The target is the chaperone protein TorD from Aeromonas salmonicida.

Target sequence: MQEFLATSERRAELYWWFATLFSAELSDKQIAEYDSYDVRSFLKSLSTLDPMRPAVTELNEAIARLLVRDERATALAADFKGLFLADTAVQPYESAHLDASSLGRMQQRLVRLAIDVSAKYPQPVDHLGVELDLMGNLIIRAAEAPSADQREQWLGEQEAVLHGHLLAWFPHFEVACRAADPFGFYGASARLLGVFLTMDANYLSLVKPASSAD

Starting binder: MLSRAERLKLRLRARAGLISPEEFRDHEQFIDALAALAAVPPDETPPMRFLAKIARRHGYKYR

Predicted complex (target, then binder):
């Protein structure tokens, strides 16, 4: 039980980190954090995982360029705007990569779960950042569930969002983001997120009890 | 950390050929890394200080 909470916190923290990266521009103070011992140690720990190492290497190279970039906060904000906000941008919304029903399906899910993200996210609810943050929420709900039945319910909601939303469109977004990002910070971040989603999907399939169809 | 039963599921998938030996190793590494990070309280090591900062910015309150 205590181990499940701690493991769940580590998963949720990673989802929230990626939600931070894709939801809004980074301030200069946030960029400076990537020069800290804490962040360098964090990225080094991820690089010990074979499947993550190439993506972490790419990201570290982009961070090194970013930290010494002229007017780095303004320049990275321009990258964010050009990649994600411009009319010709890579659209960080499920409906842009899958189909128009995606927004309605996310809206209905949030209503059913009684989750209101509008104070935190001004974007439509099928935005990458919203779907990532929702995973963090559902992970903690499972970890804090008072019964095994409620834990199974929240694990089932995690599988539904991860497979029915995030993984349904993120691979297509990742390819587009990497192709469109000339500087490479967001492209490398998207690559790493893709690896993480795959690893977490396997983890989730191991901890969730078999469905009634099995 | 995964239970014995959950780790056995992963091994059985590898034995059945549903995942390659490389995939098995990658997934096992990830599971072990989560367990290792989970053994450390927030704010005690450099990686955990960063992750805890992120979580707090998202409104999460540790016990």
């Amino acid at each position: 039980m205590q181990e499940f909470l701690a493991t769940s916190e580590r998963r949720a923290e990673l989802y929230w980190w990626f939600a931070t990266l894709f939801s809004a521009e980074l301030s200069d103070k946030q960029i400076a954090e990537y020069d800290s011992y804490d962040v360098r140690s964090f990225l080094k720990s991820l690089s010990t995982l074979d499947p993550m190492r190439p993506a972490v290497t790419e990201l570290n190279e982009a961070i090194a360029r970013l930290l010494v970039r002229d007017e780095r906060a303004t320049a990275l904000a321009a990258d964010f705007k050009g990649l994600f906000l411009a009319d010709t941008a890579v659209q960080p919304y499920e409906s842009a990569h899958l189909d128009a029903s995606s927004l309605g399906r996310m809206q209905q899910r949030l209503v059913r779960l009684a989750i209101d993200v509008s104070a935190k996210y001004p974007q439509p609810v099928d935005h990458l950042g919203v779907e990532l943050d929702l995973m963090g929420n559902l992970i903690i709900r499972a970890a804090e569930a008072p019964s095994a039945d409620q834990r199974e319910q929240w694990l089932g909601e995690q599988e539904a969002v991860l497979h029915g939303h995030l993984l349904a469109w993120f691979p297509h977004f990742e390819v587009a983001c990497r192709a469109a990002d000339p500087f490479g910070f967001y492209g490398a971040s998207a690559r790493l997120l893709g690896v993480f989603l795959t690893m977490d999907a396997n983890y989730l399939s191991l901890v969730k009890p078999a469905s009634s169809a099995d | 950390m995964l239970s014995r039963a959950e780790r056995l599921k992963l091994r059985l998938r590898a034995r059945a050929g549903l995942i390659s030996p490389e995939e098995f190793r990658d997934h096992e590494q990830f599971i072990d890394a989560l367990a290792a990070l989970a053994a450390v309280p927030p704010d005690e090591t450099p990686p955990m200080r960063f992750l805890a900062k992120i979580a707090r910015r998202h409104g999460y309150k540790y016990r």

Every structure described here, and every verdict on whether a change strengthens, weakens or preserves binding, comes from calculation rather than measurement.

The first mutant is H27R/M48G. In the starting binder, our incumbent, His27 rests against the target's Met199 and Asn202, and Met48 against its Arg10. The pair is predicted to be deleterious, so the incumbent stays, as it does whenever a mutant fails to score above it. Arg27 turns to target Leu206, while Gly48 makes no lasting contact. Glycine removes packing and may loosen the binder's third helix, but either replacement could be responsible.

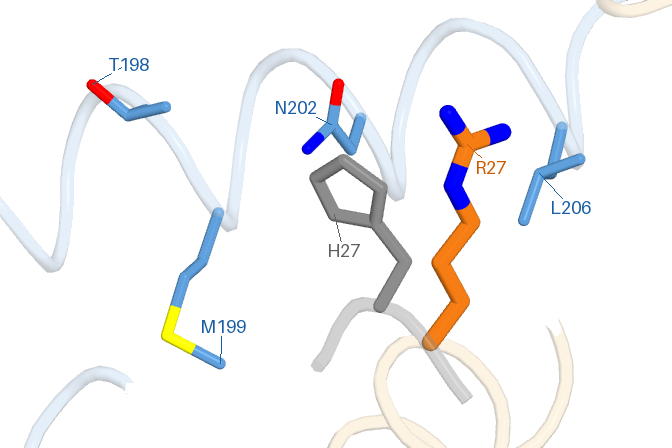
H27R near target Met199, Asn202 and Leu206, with the old side chain in gray, the new one in orange and target residues in blue. In every panel, a dashed line is a polar contact in that particular model; the discussion ignores those that don't recur across predictions.

L51Y alters a third-helix leucine that lies against target Glu13 and Phe42. Predicted affinity decreases sharply. The tyrosine keeps both partners and also reaches the target's Arg10 and Leu14. More contact need not mean a better fit: the site probably suits leucine's size and nonpolar character.

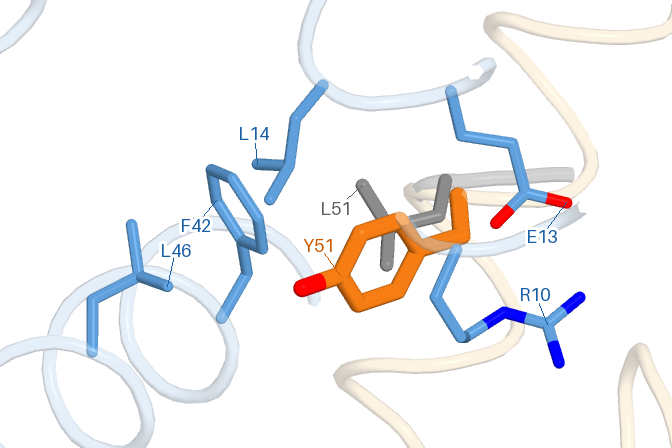
L51Y among target Arg10, Glu13, Leu14 and Phe42.

In K9I/M48E, the binder gives up a lysine that touches target Leu206 and hydrogen-bonds to its backbone, along with the methionine on target Arg10. This mutant scores below the incumbent. The binder shifts, Ile9 finds no steady partner, and Glu48 only grazes target Asp38. Losing either original interaction could account for the decline.

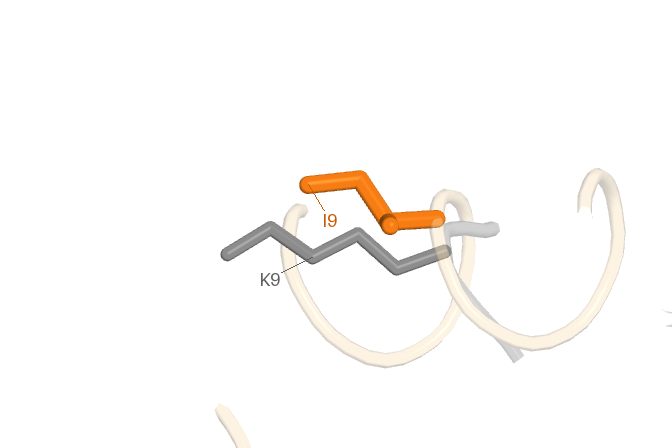
K9I, with the old binder superimposed on the new pose and no target residue near enough to draw.

Consider L34K/F50Y. Binder Leu34, in the second helix, contacts target Thr7, Arg11 and Tyr203, while binder Phe50 sits among target Trp17, Asp38, Val39 and Phe42. The calculation strongly disfavors the mutant. In a shifted pose, Lys34 forms a salt bridge with target Glu3, and Tyr50 keeps its neighbors while adding a hydrogen bond to Trp17. These polar gains apparently cannot repay the disturbance to hydrophobic packing.

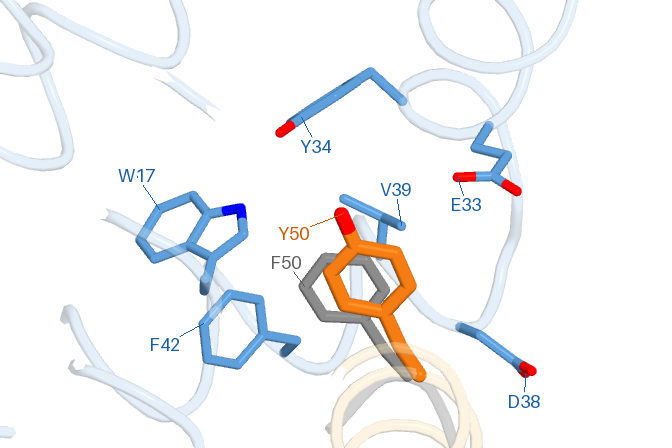
F50Y beside target Trp17, Asp38, Val39 and Phe42.

K9V/F30I/L51N changes all three helices. Binder Lys9 touches target Leu206, binder Leu51 touches target Glu13 and Phe42, and binder Phe30 nestles among target Met52, Phe196, Met199, Asp200 and Tyr203. Predicted affinity falls steeply. The binder can no longer be placed reliably, so there are no new contacts to interpret. Weakening two hydrophobic anchors at once is a plausible cause.

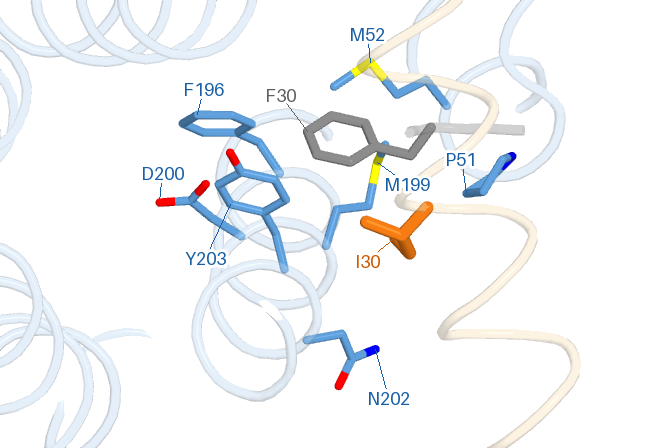
F30I with target Met52, Phe196, Met199 and Tyr203.

Y60R acts on the binder's C-terminal loop, where Tyr60 hydrogen-bonds to target Glu9 and lies against target Trp16 and Ile140. It is predicted to be highly deleterious, and the binding geometry becomes uncertain. Arginine could in principle pair with the glutamate, so the result suggests that the ring's packing matters.

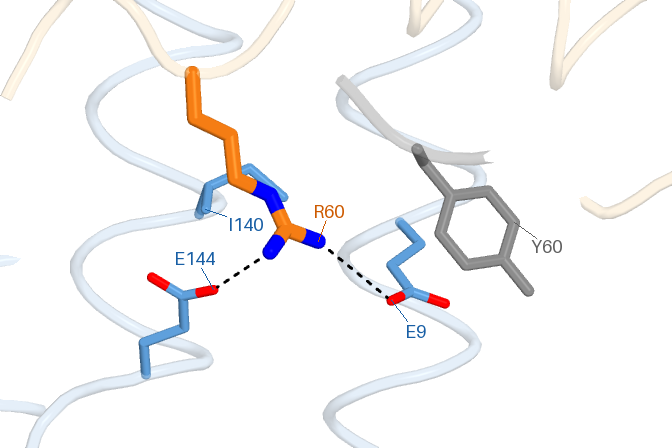
Y60R near target Glu9, Ile140 and Glu144, with the old binder overlaid on the new pose.

Now take L10I/H58Y/Y60W. Besides Tyr60, it replaces binder Leu10, which touches target Leu206, and binder His58, which hydrogen-bonds to the target's Thr20, Lys120, Asp133 and Trp16 backbone. The combination is disfavored. The pose moves and Ile10 loses contact. Tyr58 bonds to target Ser23 and Tyr121, and Trp60 relocates to a patch including target Ile115, Val117 and Asp133. The larger rings may not fit the original arrangement together.

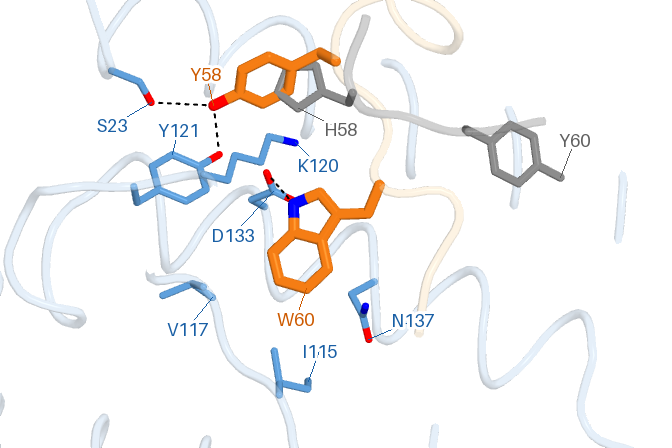
H58Y and Y60W with target Ser23, Ile115, Val117, Lys120, Tyr121 and Asp133.

R49N/L51D removes the binder's salt bridge to target Asp38 and its leucine on target Glu13 and Phe42. The mutant scores far below the incumbent. The binder repositions, with Asn49 against target Trp17 and Asp51 bonded to target Gln30. A carboxylate is probably unwelcome between a glutamate and a phenyl ring, and the lost salt bridge may add to the cost.

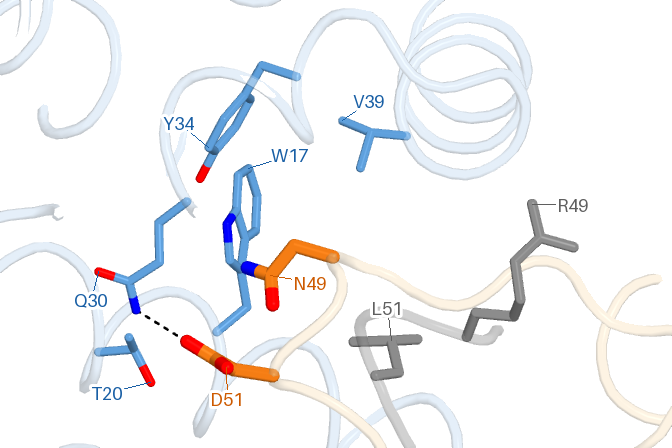
R49N and L51D near target Trp17 and Gln30, with the old binder superimposed on the new pose.

D26E lengthens a binder aspartate that touches target Pro51 and sits near the like charge of target Asp50. Predicted affinity decreases. Glu26 still touches Pro51 and no longer crowds Asp50, so the local contacts do not explain the result. Some first-helix contacts vanish, but that also happens in many unrelated mutants.

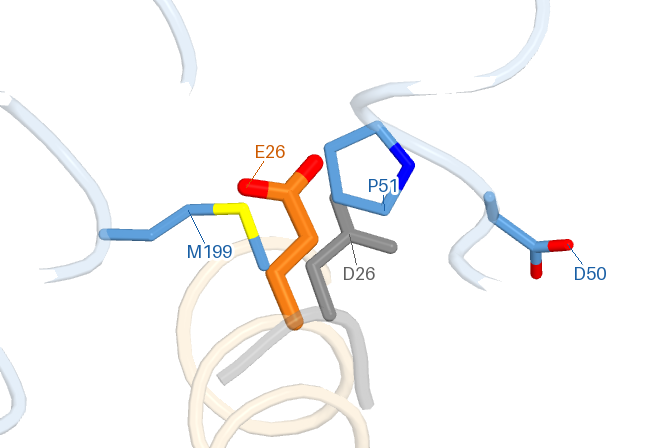
D26E beside target Asp50 and Pro51.

L2I/P46H/I54W replaces binder Leu2, on target Tyr203 and Leu206; binder Pro46, on target Tyr37, Asp38 and Ser41; and binder Ile54, on target Trp16 and Trp17. It is heavily disfavored. The pose changes, with Ile2 meeting target Val207, His46 disengaged, and Trp54 contacting target Trp17, Thr20 and Leu26. The tryptophan's bulk or the proline's loss may unseat the third helix.

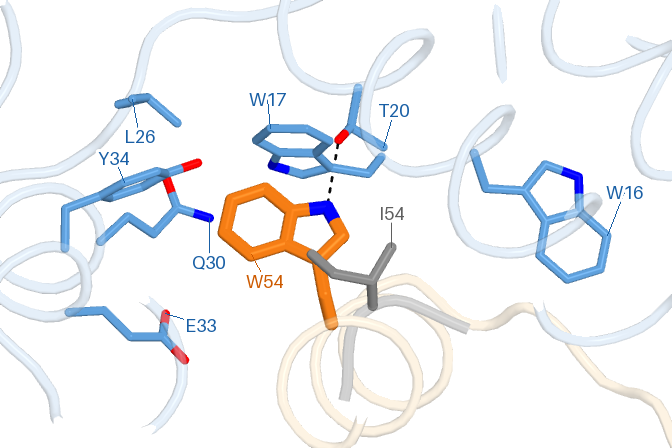
I54W among target Trp16, Trp17, Thr20 and Leu26.

In L10F/I31L/F50H, the outgoing binder residues are Leu10 on target Leu206, Ile31 brushing target Asn202, Tyr203 and Leu206, and Phe50 in the target's Trp17 and Phe42 site. Predicted affinity decreases greatly. Phe10 keeps its partner and Leu31 settles on Tyr203, but His50 loses Trp17. Together with the earlier tyrosine, this hints that position 50 prefers a nonpolar ring, though neither replacement is tested alone.

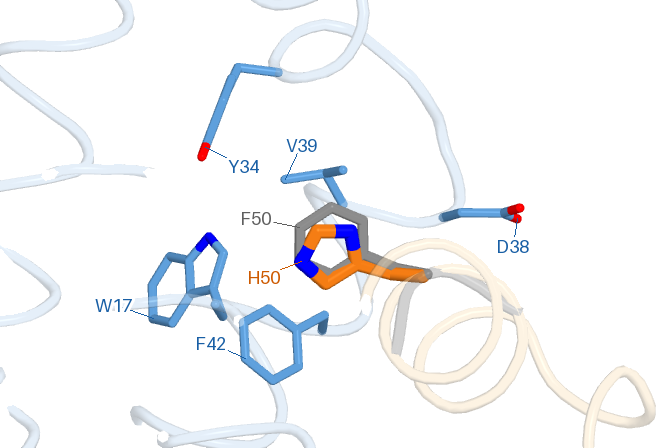
F50H with target Trp17, Asp38, Val39 and Phe42.

M48N changes only the binder methionine that leans on target Arg10. The replacement is predicted to be deleterious. Asn48 leaves Arg10, touching target Phe42 and bonding to the backbone of target Asp38. Glycine and glutamate also lose Arg10, which suggests that methionine's long nonpolar reach is useful.

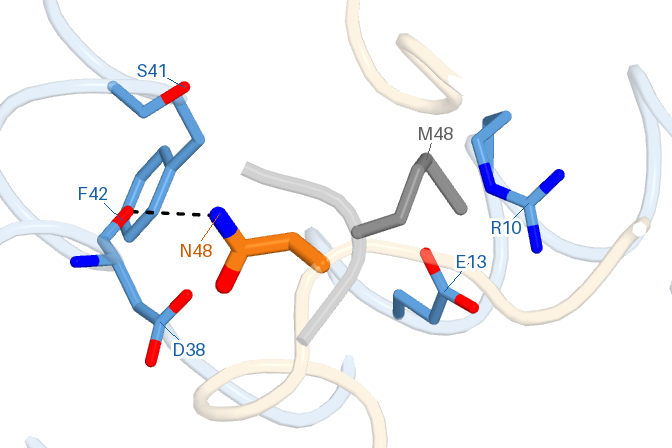
M48N near target Arg10, Asp38 and Phe42.

L2F enlarges the first-helix leucine that contacts target Tyr203 and Leu206. Predicted affinity increases, and this mutant becomes the incumbent. Phe2 lies against the target's Met1 and Phe4, while binder Arg13 gains contact with target Leu206. The ring probably helps by engaging nonpolar surface at the target's N-terminus.

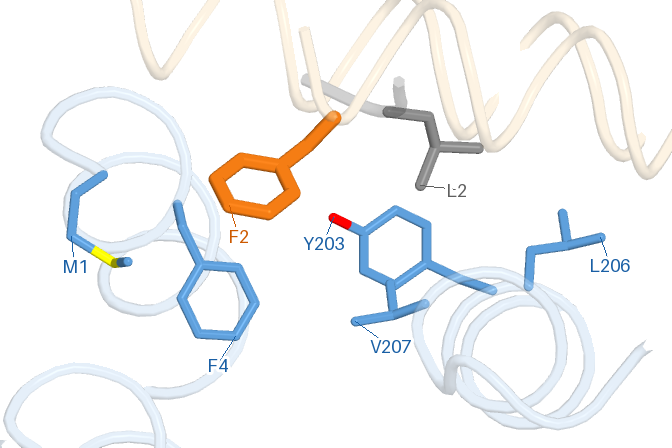
L2F with target Met1, Phe4, Tyr203 and Leu206.

On that background, F30L/A55I alters the binder's ring in the pocket around target Phe196 and its alanine against target Trp16. The mutant scores far below the incumbent, and no dependable pose emerges. Leucine may underfill the pocket, as isoleucine may have earlier, or Ile55 may crowd the tryptophan.

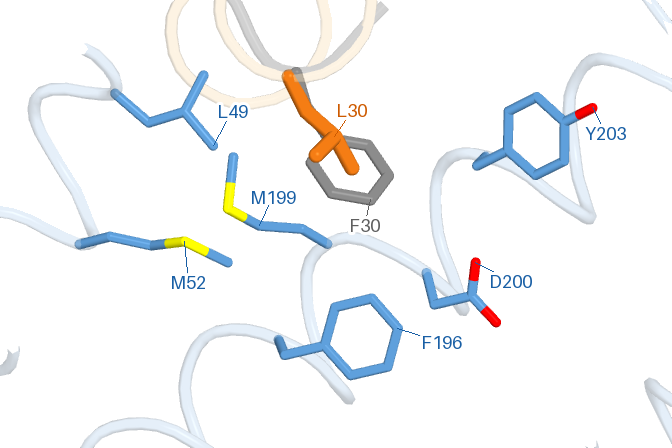
F30L amid target Leu49, Met52, Phe196, Met199 and Tyr203.

H58R/Y62R exchanges binder His58, with its hydrogen-bond network, and binder Tyr62, which touches target Glu9 and bonds to target Glu13. The pair is predicted to be roughly neutral and is not carried forward. Arg58 forms a salt bridge with target Asp133, and Arg62 with Glu13. They also approach the target's Lys120 and Arg10, respectively, so repulsion may cancel the gain.

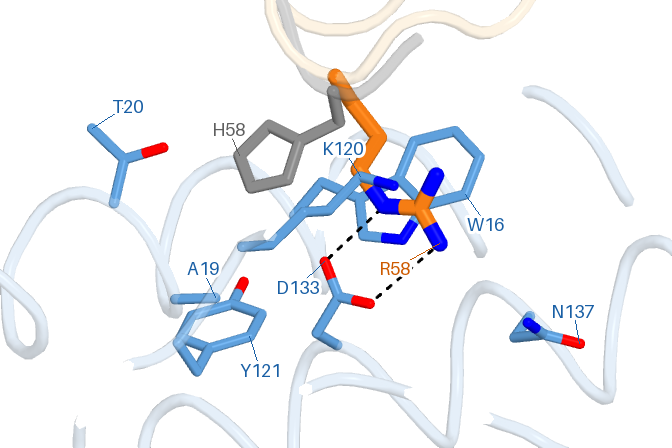
H58R beside target Trp16, Lys120 and Asp133.

R13V/L51H replaces binder Arg13, which bonds to target Ser205 and touches target Leu206, and again the leucine on target Glu13 and Phe42. The calculation strongly disfavors it. Val13 has no stable partner, while His51 bonds to Glu13 and contacts target Leu14 and Phe42. Every more polar residue tried at position 51 accompanies a large decline, making the histidine the likelier cause.

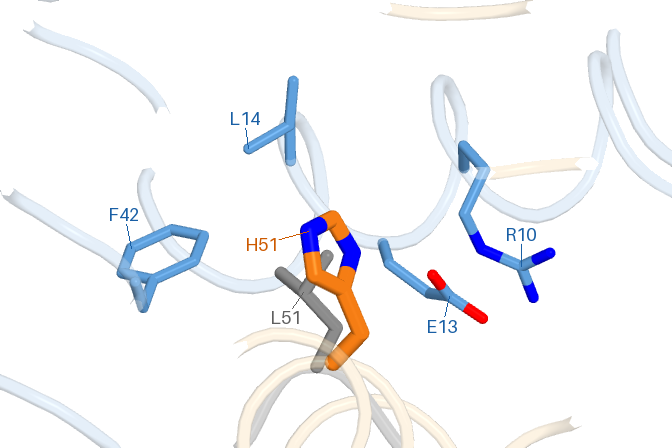
L51H among target Arg10, Glu13, Leu14 and Phe42.

H27Y/Q29R concerns the binder's second helix, where His27 contacts target Met199 and Asn202, and Gln29 touches target Leu49 and bonds to both backbone and side chain of target Asp50. Predicted affinity drops substantially. Tyr27 leaves Met199 and reaches target Tyr203 and Leu206, while Arg29 forms a salt bridge with Asp50. Charge pairing may be a poor substitute for glutamine's hydrogen bonds, although the tyrosine could also be at fault.

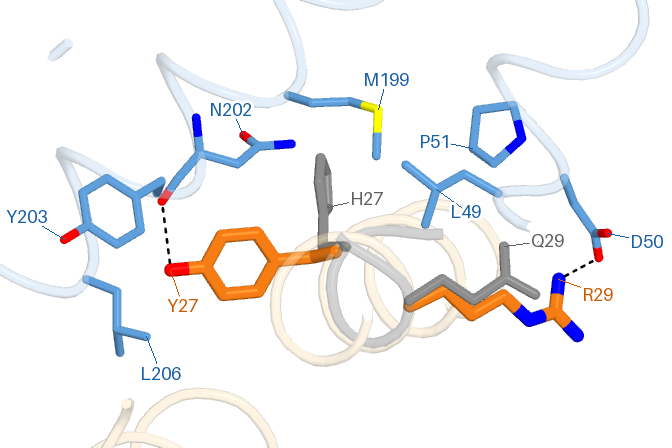
H27Y and Q29R with target Leu49, Asp50, Asn202, Tyr203 and Leu206.

E6L/R13A removes two charges from the binder's first helix: Glu6, lying on target Leu206 and Val207, and Arg13, bonded to target Ser205. The mutant is predicted to be beneficial and takes over as incumbent. Leu6 covers target Tyr203, Leu206 and Val207, whereas Ala13 makes no persistent contact. Leucine plausibly suits this hydrophobic patch better than glutamate, but its contribution is not isolated.

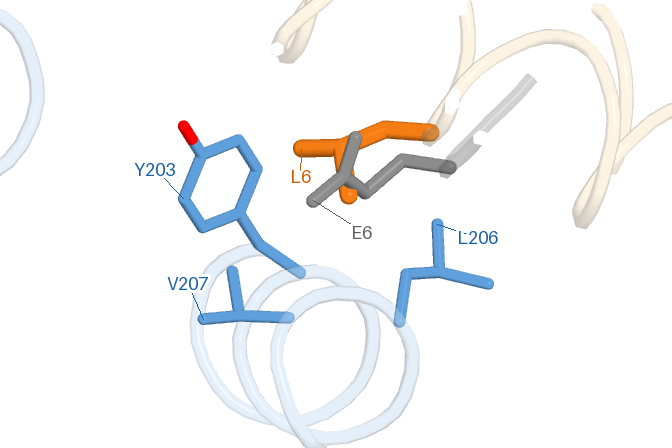
E6L against target Tyr203, Leu206 and Val207.

R4E/H27Q/H58F changes binder Arg4, which has no steady partner, binder His27 on target Met199 and Asn202, and binder His58, bonded to target Thr20, Lys120 and Asp133. It scores slightly above the incumbent and is kept. Glu4 remains free, Gln27 bonds to the Met199 backbone, and Phe58 fits against target Trp16, Ala19, Thr20, Lys120 and Asp133. Packing seems able to stand in for the hydrogen bonds at position 58, though the small gain cannot be assigned to one replacement.

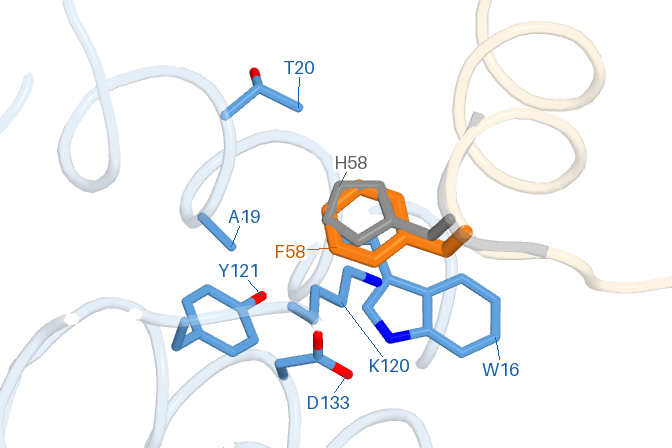
H58F with target Trp16, Ala19, Thr20, Lys120 and Asp133.

The best design overall carries L2F/R4E/E6L/R13A/H27Q/H58F. It scores far above the starting binder, and its interface is modelled with confidence.

Final binder: MFSEALRLKLRLAARAGLISPEEFRDQEQFIDALAALAAVPPDETPPMRFLAKIARRFGYKYR

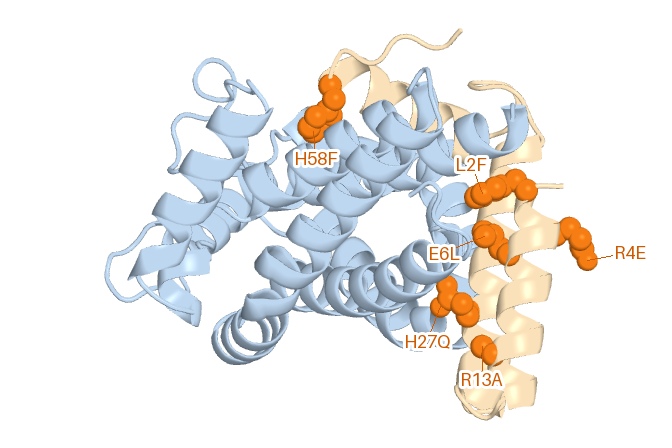
The whole final complex, with the target in pale blue, the binder in pale orange and side chains that differ from the start as orange spheres.

Against TorD, the predictions favor closely fitted hydrophobic anchors: binder Phe30 in the target pocket lined by Met52, Phe196, Met199 and Tyr203, binder Phe50 by target Trp17 and Phe42, and binder Leu51 by target Glu13 and Phe42. They also favor a methionine at binder position 48 on target Arg10 and a tyrosine at 60 on target Trp16 and Ile140. Single replacements support positions 48, 51 and 60, while the evidence for 30 and 50 comes from combinations.

The predicted gains come mainly from the binder's first helix, with an aromatic ring at 2 facing target Phe4 and a leucine at 6, introduced alongside Ala13, covering target Tyr203, Leu206 and Val207. Binder position 58 appears tolerant, accepting histidine or phenylalanine, while Asp26 and Gln29 are best retained near target Asp50. The calculations disfavor mutants that shrink the binder's ring at 30, put polar or charged groups at 34, 50 or 51, or add bulk at 54 or 55. A new salt bridge or hydrogen bond seldom appears to repay the loss of well-fitted packing.